The starting design is a helical minibinder of 92 residues, and it has no settled place on its target: modelling yields no reliable docked arrangement. That target is the UPF0122 protein GX395_02525, from Bacillota.

Target sequence: MDDLARRALRYDFYGSLLTEKQRQYYDLYFQQDLSLGEISELQGISRTAVYDLLKRTDEALLQYEEKLGLVQKYLAGQAVFQELKQKLEALKEKTAVATGDHSGLNTEISDLWQQVGELLQKLEDSW

Starting design: GEERRRREAEEAERAAAEFRRRIDELKARYRALGEDDPDVQEEFRRHALEAFSEGEFFDYARARGYTPGVDPDDPADRERFVRRLIKSEWMQ

Computed backbone of the complex, before any changes:
Amino acid sequence: MDDLARRALRYDFYGSLLTEKQRQYYDLYFQQDLSLGEISELQGISRTAVYDLLKRTDEALLQYEEKLGLVQKYLAGQAVFQELKQKLEALKEKTAVATGDHSGLNTEISDLWQQVGELLQKLEDSW
Amino acid sequence: GEERRRREAEEAERAAAEFRRRIDELKARYRALGEDDPDVQEEFRRHALEAFSEGEFFDYARARGYTPGVDPDDPADRERFVRRLIKSEWMQ
């Protein structure tokens, strides 16, 4: 489980629900990689106050995900989609070996694989 | 081919699990000293940078499918990624 990726996704999905101050501090710390001390100096508050704000902001993002589950749904969908892509690639390899690549059947198989790819792209785009 | 790929995936999963265990152990040690103390967090970060190589951090991230926007030829970019990963590990 990659906490950095999940943190980035929560911010992507729910960042618009945060206050502007919360977004500003979160960006400075996690995106711009400023230290607590640097943010403290820039914003004119204590390091403890900066940390408390970041922690409460992170907890708010976690609560939004707990209630809405959009990150979980996104990751589950991506996992299923990747597994489908892998199985189709394996099937493509097996049919290419079986057919030898230069027959009328190979042309039909190639057309079908292109159609499958287009459908997968349409599905991915509608996501 | 397929057996080699399976063996390599198993080794990567074991390495990622070992890294997770080691960093969780270190995190638990420092959280016991003061979970909400910024100075304790800073000391955890310093210790983590000493205890784990850059390569270990990147291998762990790759095993979990996440290394966005990192230029592998830029040492400063790699270092920023490691610092962000450590920040995320501490915050949960």

All structures and binding outcomes here are computed, from models of the complex and the quality of their interfaces, rather than measured. Each variant is made from and compared with the best design so far, called the parent sequence. Mutations are always in the binder, and target residues are marked as such.

What happens when M91D puts an acid in the binder's fourth helix?

Prediction: The mutation is predicted to destabilize the complex. A flexible, hydrophobic side chain becomes short and charged, but neither version docks reliably, so no particular contact can be blamed.

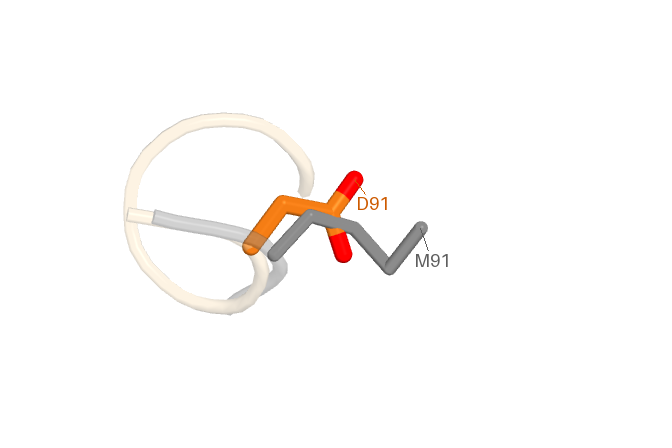
M91D, with no target residue near enough to draw; close-ups show the old side chain in gray, the new one in orange and target residues in blue. Here and below, any dashes link polar atoms that lie close in one sampled model; the discussion ignores those that don't recur across predictions.

What about P38W in the second helix, Y66F in a loop and E89Q in the fourth helix, all together?

Prediction: Predicted affinity decreases. The variant adds a bulky ring and removes a hydroxyl and a charge. Its placement remains uncertain, and the three effects cannot be separated.

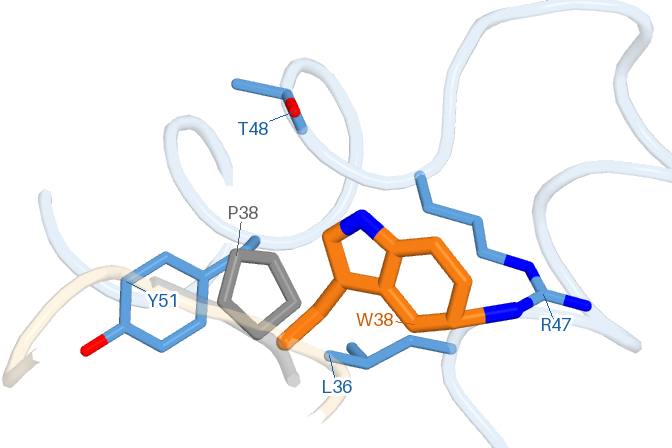
P38W beside target L36, R47, T48 and Y51.

How does Q41R, in the second helix, fare?

Prediction: Predicted affinity falls. Arginine is longer than glutamine and positively charged, but with no trustworthy interface for either, the cause is open.

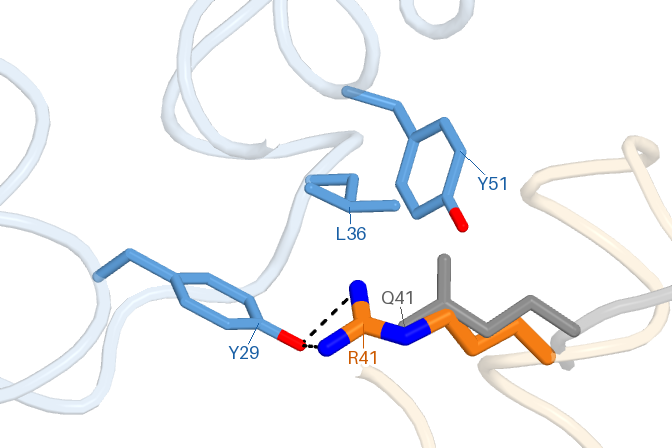
Q41R with target Y29, L36 and Y51.

Suppose Q41L is combined with R83H and M91D in the fourth helix. What follows?

Prediction: The combination is predicted to destabilize the complex. Docking is still unresolved. Since M91D was unfavorable alone, this variant says little about leucine at 41 or histidine at 83.

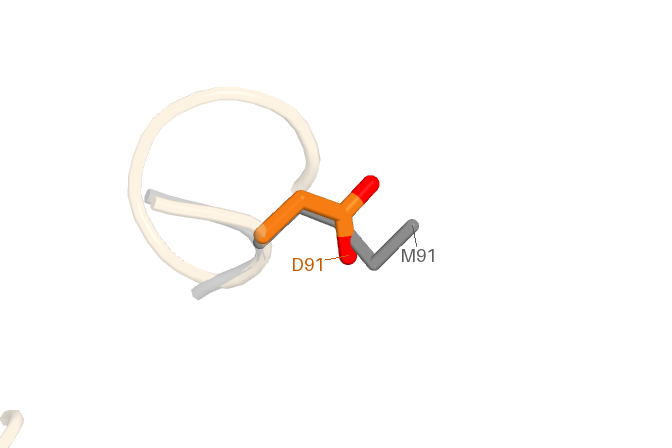
M91D in superimposed models, with no target residue in range.

What do R64H in the third helix and S88L in the fourth do?

Prediction: Predicted affinity is essentially unchanged. Contacts do emerge where the parent sequence has no dependable ones: H64 grazes target D3 and A5, while L88 rests against target F30 and makes a backbone hydrogen bond with target R7. They bring no net gain, and neither mutation is kept.

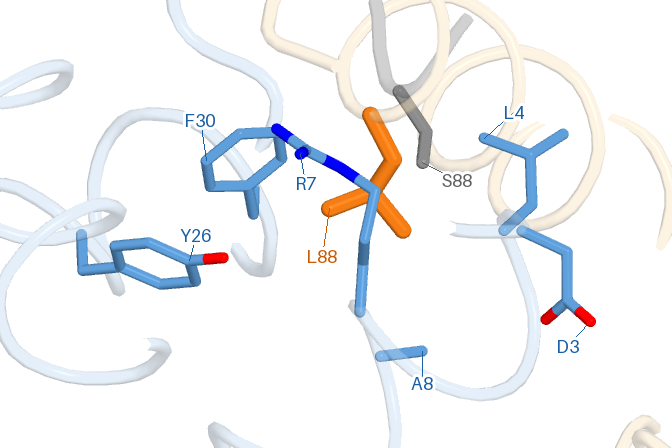
S88L among target L4, R7, F30 and their neighbors.

What does lysine do at position 41, in Q41K?

Prediction: Predicted affinity decreases. No convincing binding mode appears. Lysine and arginine have now both lost to glutamine, suggesting that a long cationic side chain suits this position poorly.

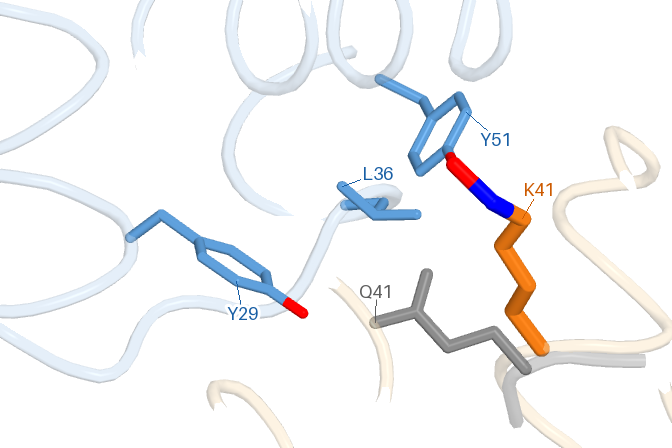
Q41K with target Y29, L36 and Y51.

What is the effect of R80V, in the fourth helix?

Prediction: It is predicted to destabilize the complex. Valine removes a charge and generally favors helices less than arginine does, though without a defined interface either explanation is a guess.

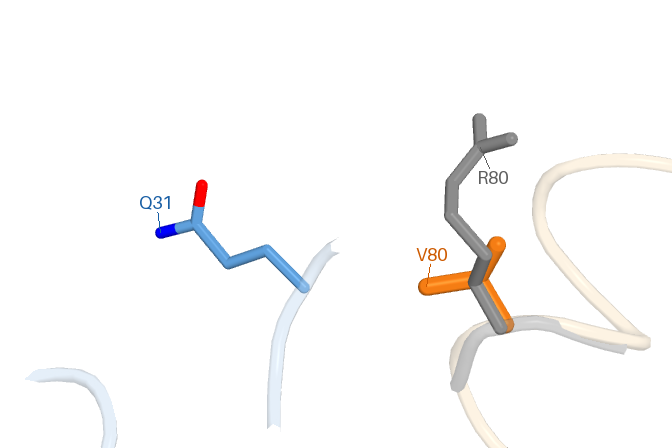
R80V in superimposed models, near target Q31.

And if valine goes to position 41, as Q41V?

Prediction: Predicted affinity increases greatly. The binder now adopts a well-defined position, with V41 against the ring of target Y51. A compact, nonpolar side chain can plausibly cover that aromatic surface without burying a polar group, as glutamine, arginine or lysine might have to. This single mutation accounts for the gain, and the variant becomes the parent sequence.

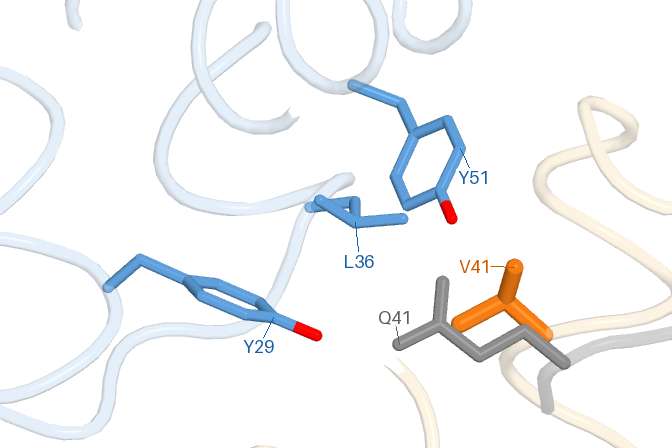
Q41V with target Y29, L36 and Y51.

What comes of E42L in the second helix with R80K and R84F in the fourth?

Prediction: The set is predicted to destabilize the complex severely. In the parent sequence, E42 brushes target L36 and R80 brushes target D33. R84 lies against target D33 and hydrogen-bonds to the backbone of target F30, which phenylalanine's side chain cannot do. Reliable docking is lost, but no one mutation can be singled out.

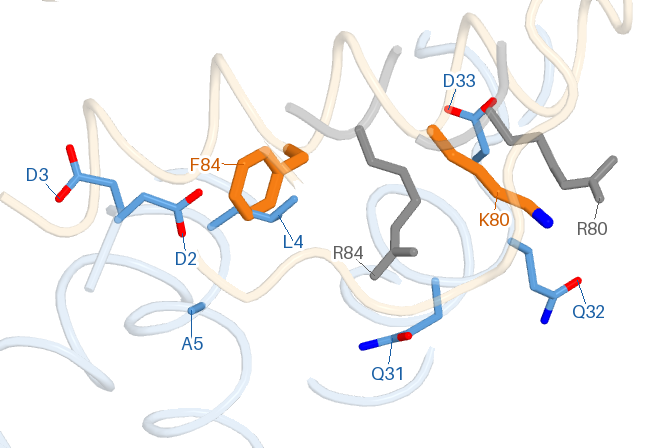
R84F and R80K overlaid on the parent complex, near target residues including L4, Q31 and D33.

How does R84L do when paired with Q92S at the binder's C-terminus?

Prediction: Predicted affinity rises. L84 gives up arginine's hydrogen bond but nestles against target L4 and F30, while still touching target D33. S92 hydrogen-bonds to target D3, just as Q92 did. The new hydrophobic packing is the likelier cause, although the mutations are not tested separately. Both enter the parent sequence.

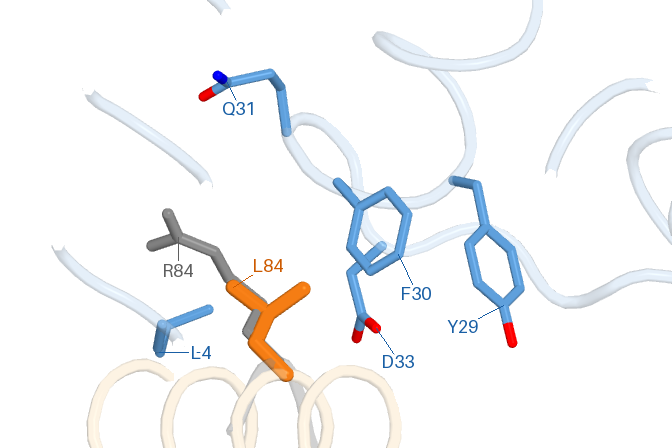
R84L with target L4, Y29, F30, Q31 and D33.

What should we expect from R29E in the first helix, F57Y in the third and Y66W in a loop?

Prediction: Together they are predicted to stabilize the complex. Positions 29 and 57 make no lasting target contact before or after. W66 covers target L4 and A5, as tyrosine did, perhaps more fully with its larger ring. Elsewhere, binder E35 gains a salt bridge to target K55, and binder D36 stops packing against target Y51. The source of the gain is uncertain, and all three mutations are carried forward.

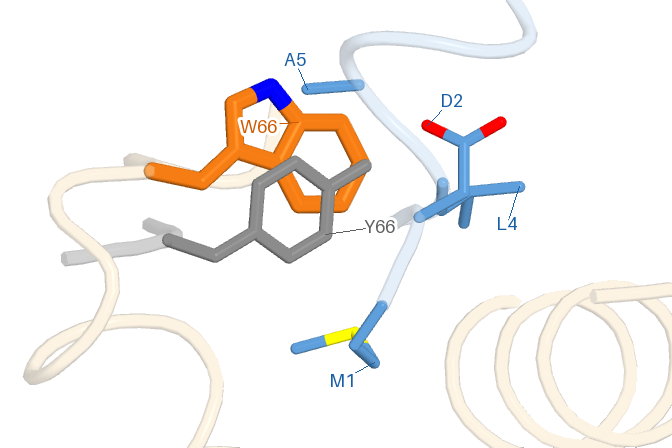
Y66W beside target M1, D2, L4 and A5.

What happens with the loop mutation E35I, together with V41L and M91Q?

Prediction: Predicted affinity drops sharply. The model no longer places the binder with confidence, and each of the original residues had a role. E35 paired with target K55, V41 fitted against target L36 and Y51, and M91 lay among target R7, F30, Y51, L54, K55 and D58. Losing a charge, enlarging the valine or making the methionine site polar could each contribute.

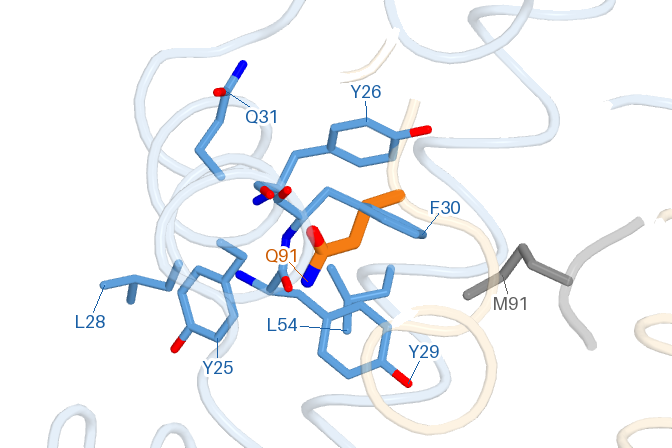
M91Q overlaid on the parent complex, near target residues including Y29, F30 and L54.

Does I23L, in the first helix, make a difference?

Prediction: Predicted affinity stays about the same. One hydrophobic isomer replaces another, and neither consistently touches the target. The parent sequence keeps I23.

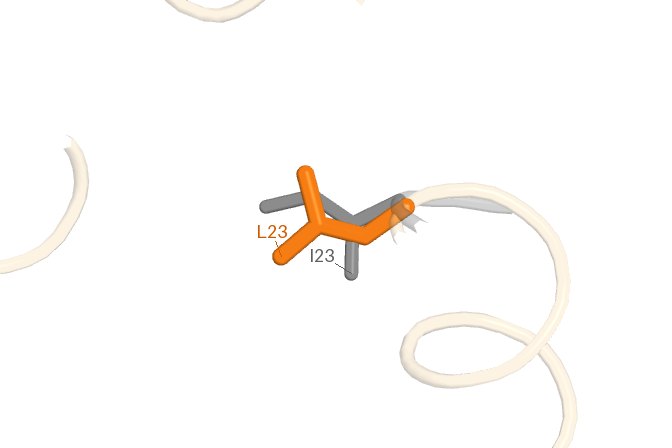
I23L, with no target residue nearby.

What about A12L, R45I and D77A, in the first, second and fourth helices respectively?

Prediction: The predicted stability of the complex hardly moves. Positions 12 and 77 remain off the interface, and I45 gains only a glancing contact with target Y29. Binder E42 now packs against target L36 and hydrogen-bonds to its backbone, yet the extra contacts give no clear benefit. The variant is set aside.

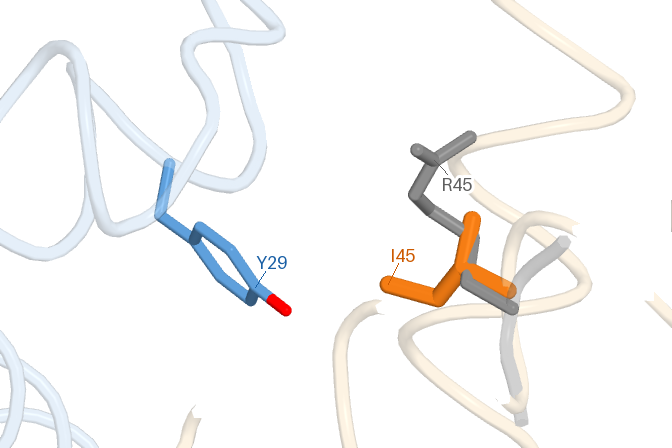
R45I beside target Y29.

How do R20Q in the first helix and L84F in the fourth compare with the parent sequence?

Prediction: They are predicted to destabilize the complex. Position 20 has no regular target contact either way. F84 keeps target F30 and reaches target R7, but loses leucine's contacts with target L4 and D33. Binder F81 and S88 also leave target L4, and binder R80 loses its hydrogen bond to the backbone of target Q31. New packing by binder D36 on target Y51 and binder Y60 on target L4 does not compensate. The larger ring may shift the fourth helix, though R20Q cannot be ruled out.

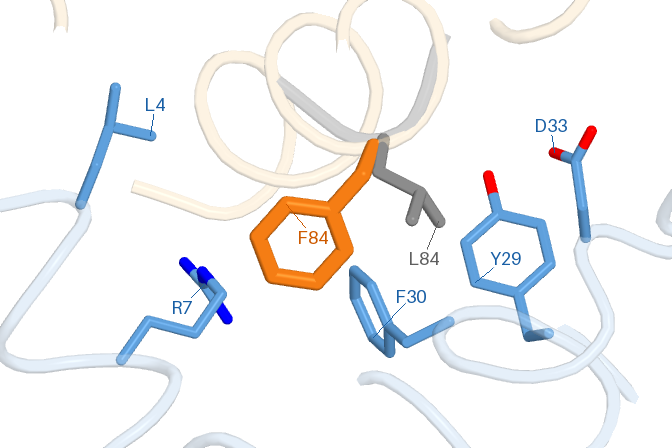
L84F with target L4, R7, Y29, F30 and D33.

What does D77A do on its own?

Prediction: Predicted affinity holds roughly level. Neither aspartate nor alanine engages the target consistently, so this charge seems dispensable. The mutation is not adopted.

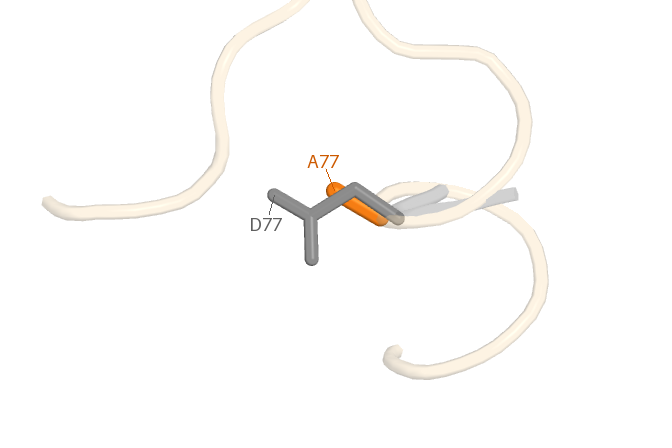
D77A, with no target residue in range.

What follows from the adjacent fourth-helix mutations K87M and S88R?

Prediction: A large decrease in affinity is predicted. The parent's K87 forms a salt bridge with target D33, hydrogen-bonds to the backbones of target Y29 and L34, and lies along target Y29 and F30. S88 tucks against target L4 and R7, hydrogen-bonding to the latter. The variant has no dependable binding mode. Methionine lacks lysine's charged tip, and arginine would bring bulk and like charge beside target R7, so either could be responsible.

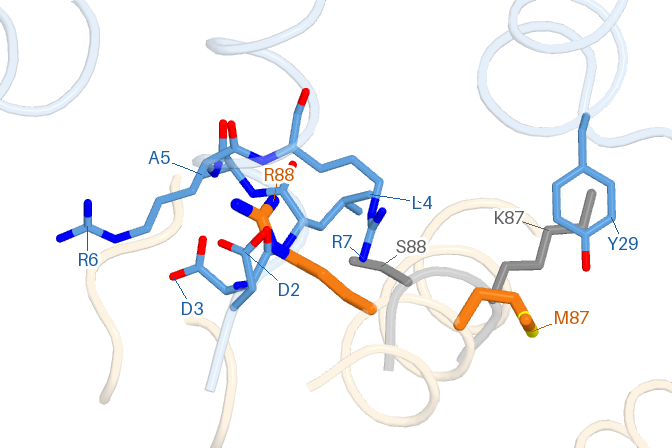
S88R and K87M overlaid on the parent complex, near target residues including L4, R7 and Y29.

What is the effect of E25A, in the first helix?

Prediction: There is little change in predicted affinity. Position 25 makes no sustained target contact with either side chain. The salt bridge from binder E35 to target K55 disappears at no evident cost, suggesting that it is not essential. The parent sequence stands.

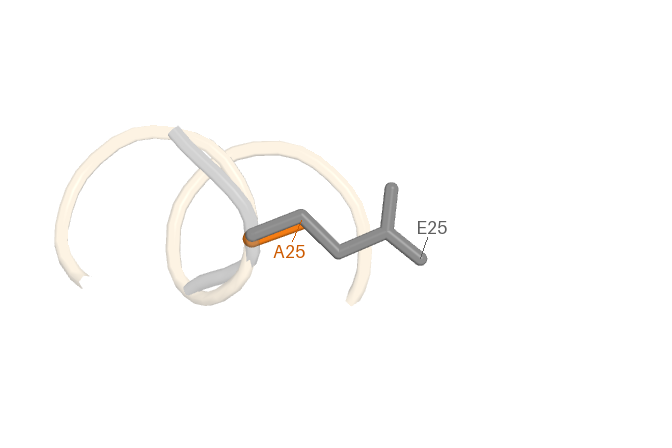
E25A, with no target residue close enough to draw.

The best design overall carries R29E, Q41V, F57Y, Y66W, R84L and Q92S. Its interface is modelled with confidence, and its predicted affinity is far above that of the starting design.

Final design: GEERRRREAEEAERAAAEFRRRIDELKAEYRALGEDDPDVVEEFRRHALEAFSEGEYFDYARARGWTPGVDPDDPADRERFVRLLIKSEWMS

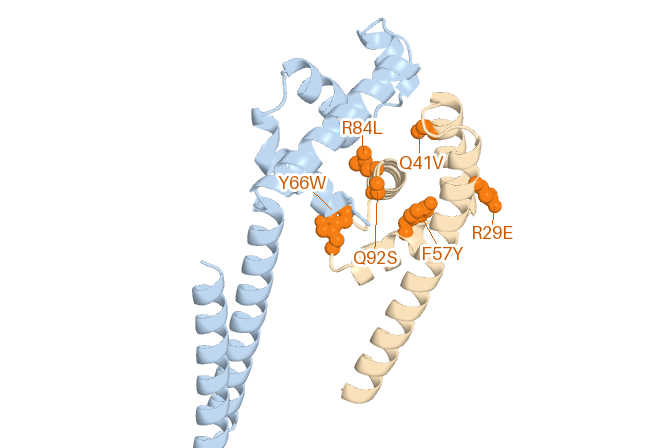
The final complex, with the target in pale blue, the binder in pale orange and the mutated side chains as orange spheres.

What, then, does this target want from a binder? The predictions favor a compact hydrophobe at binder position 41, against target L36 and Y51; valine there is the only gain traced to a single mutation. The fourth helix carries much of the remaining interface. It offers leucine at 84 to target L4 and F30, a flexible methionine at 91 to the patch around target F30, Y51 and L54, and tryptophan at 90 to pack on and hydrogen-bond with target Y51. Aromatic side chains at binder 66 and 81 add cover over target L4.

Polar contacts surround this packing. Binder K87 and R83 pair with target D33, and binder R80 reaches the backbone of target Q31. Small serines at binder 88 and 92 hydrogen-bond to target R7, while acids at binder 35, 36 and 39 meet target K55 and R47.

The predictions argue against long cations at 41 and aspartate at 91. More tentatively, since these came in combinations, they disfavor leucine at 41, phenylalanine at 84, glutamine at 91, and methionine at 87 alongside arginine at 88.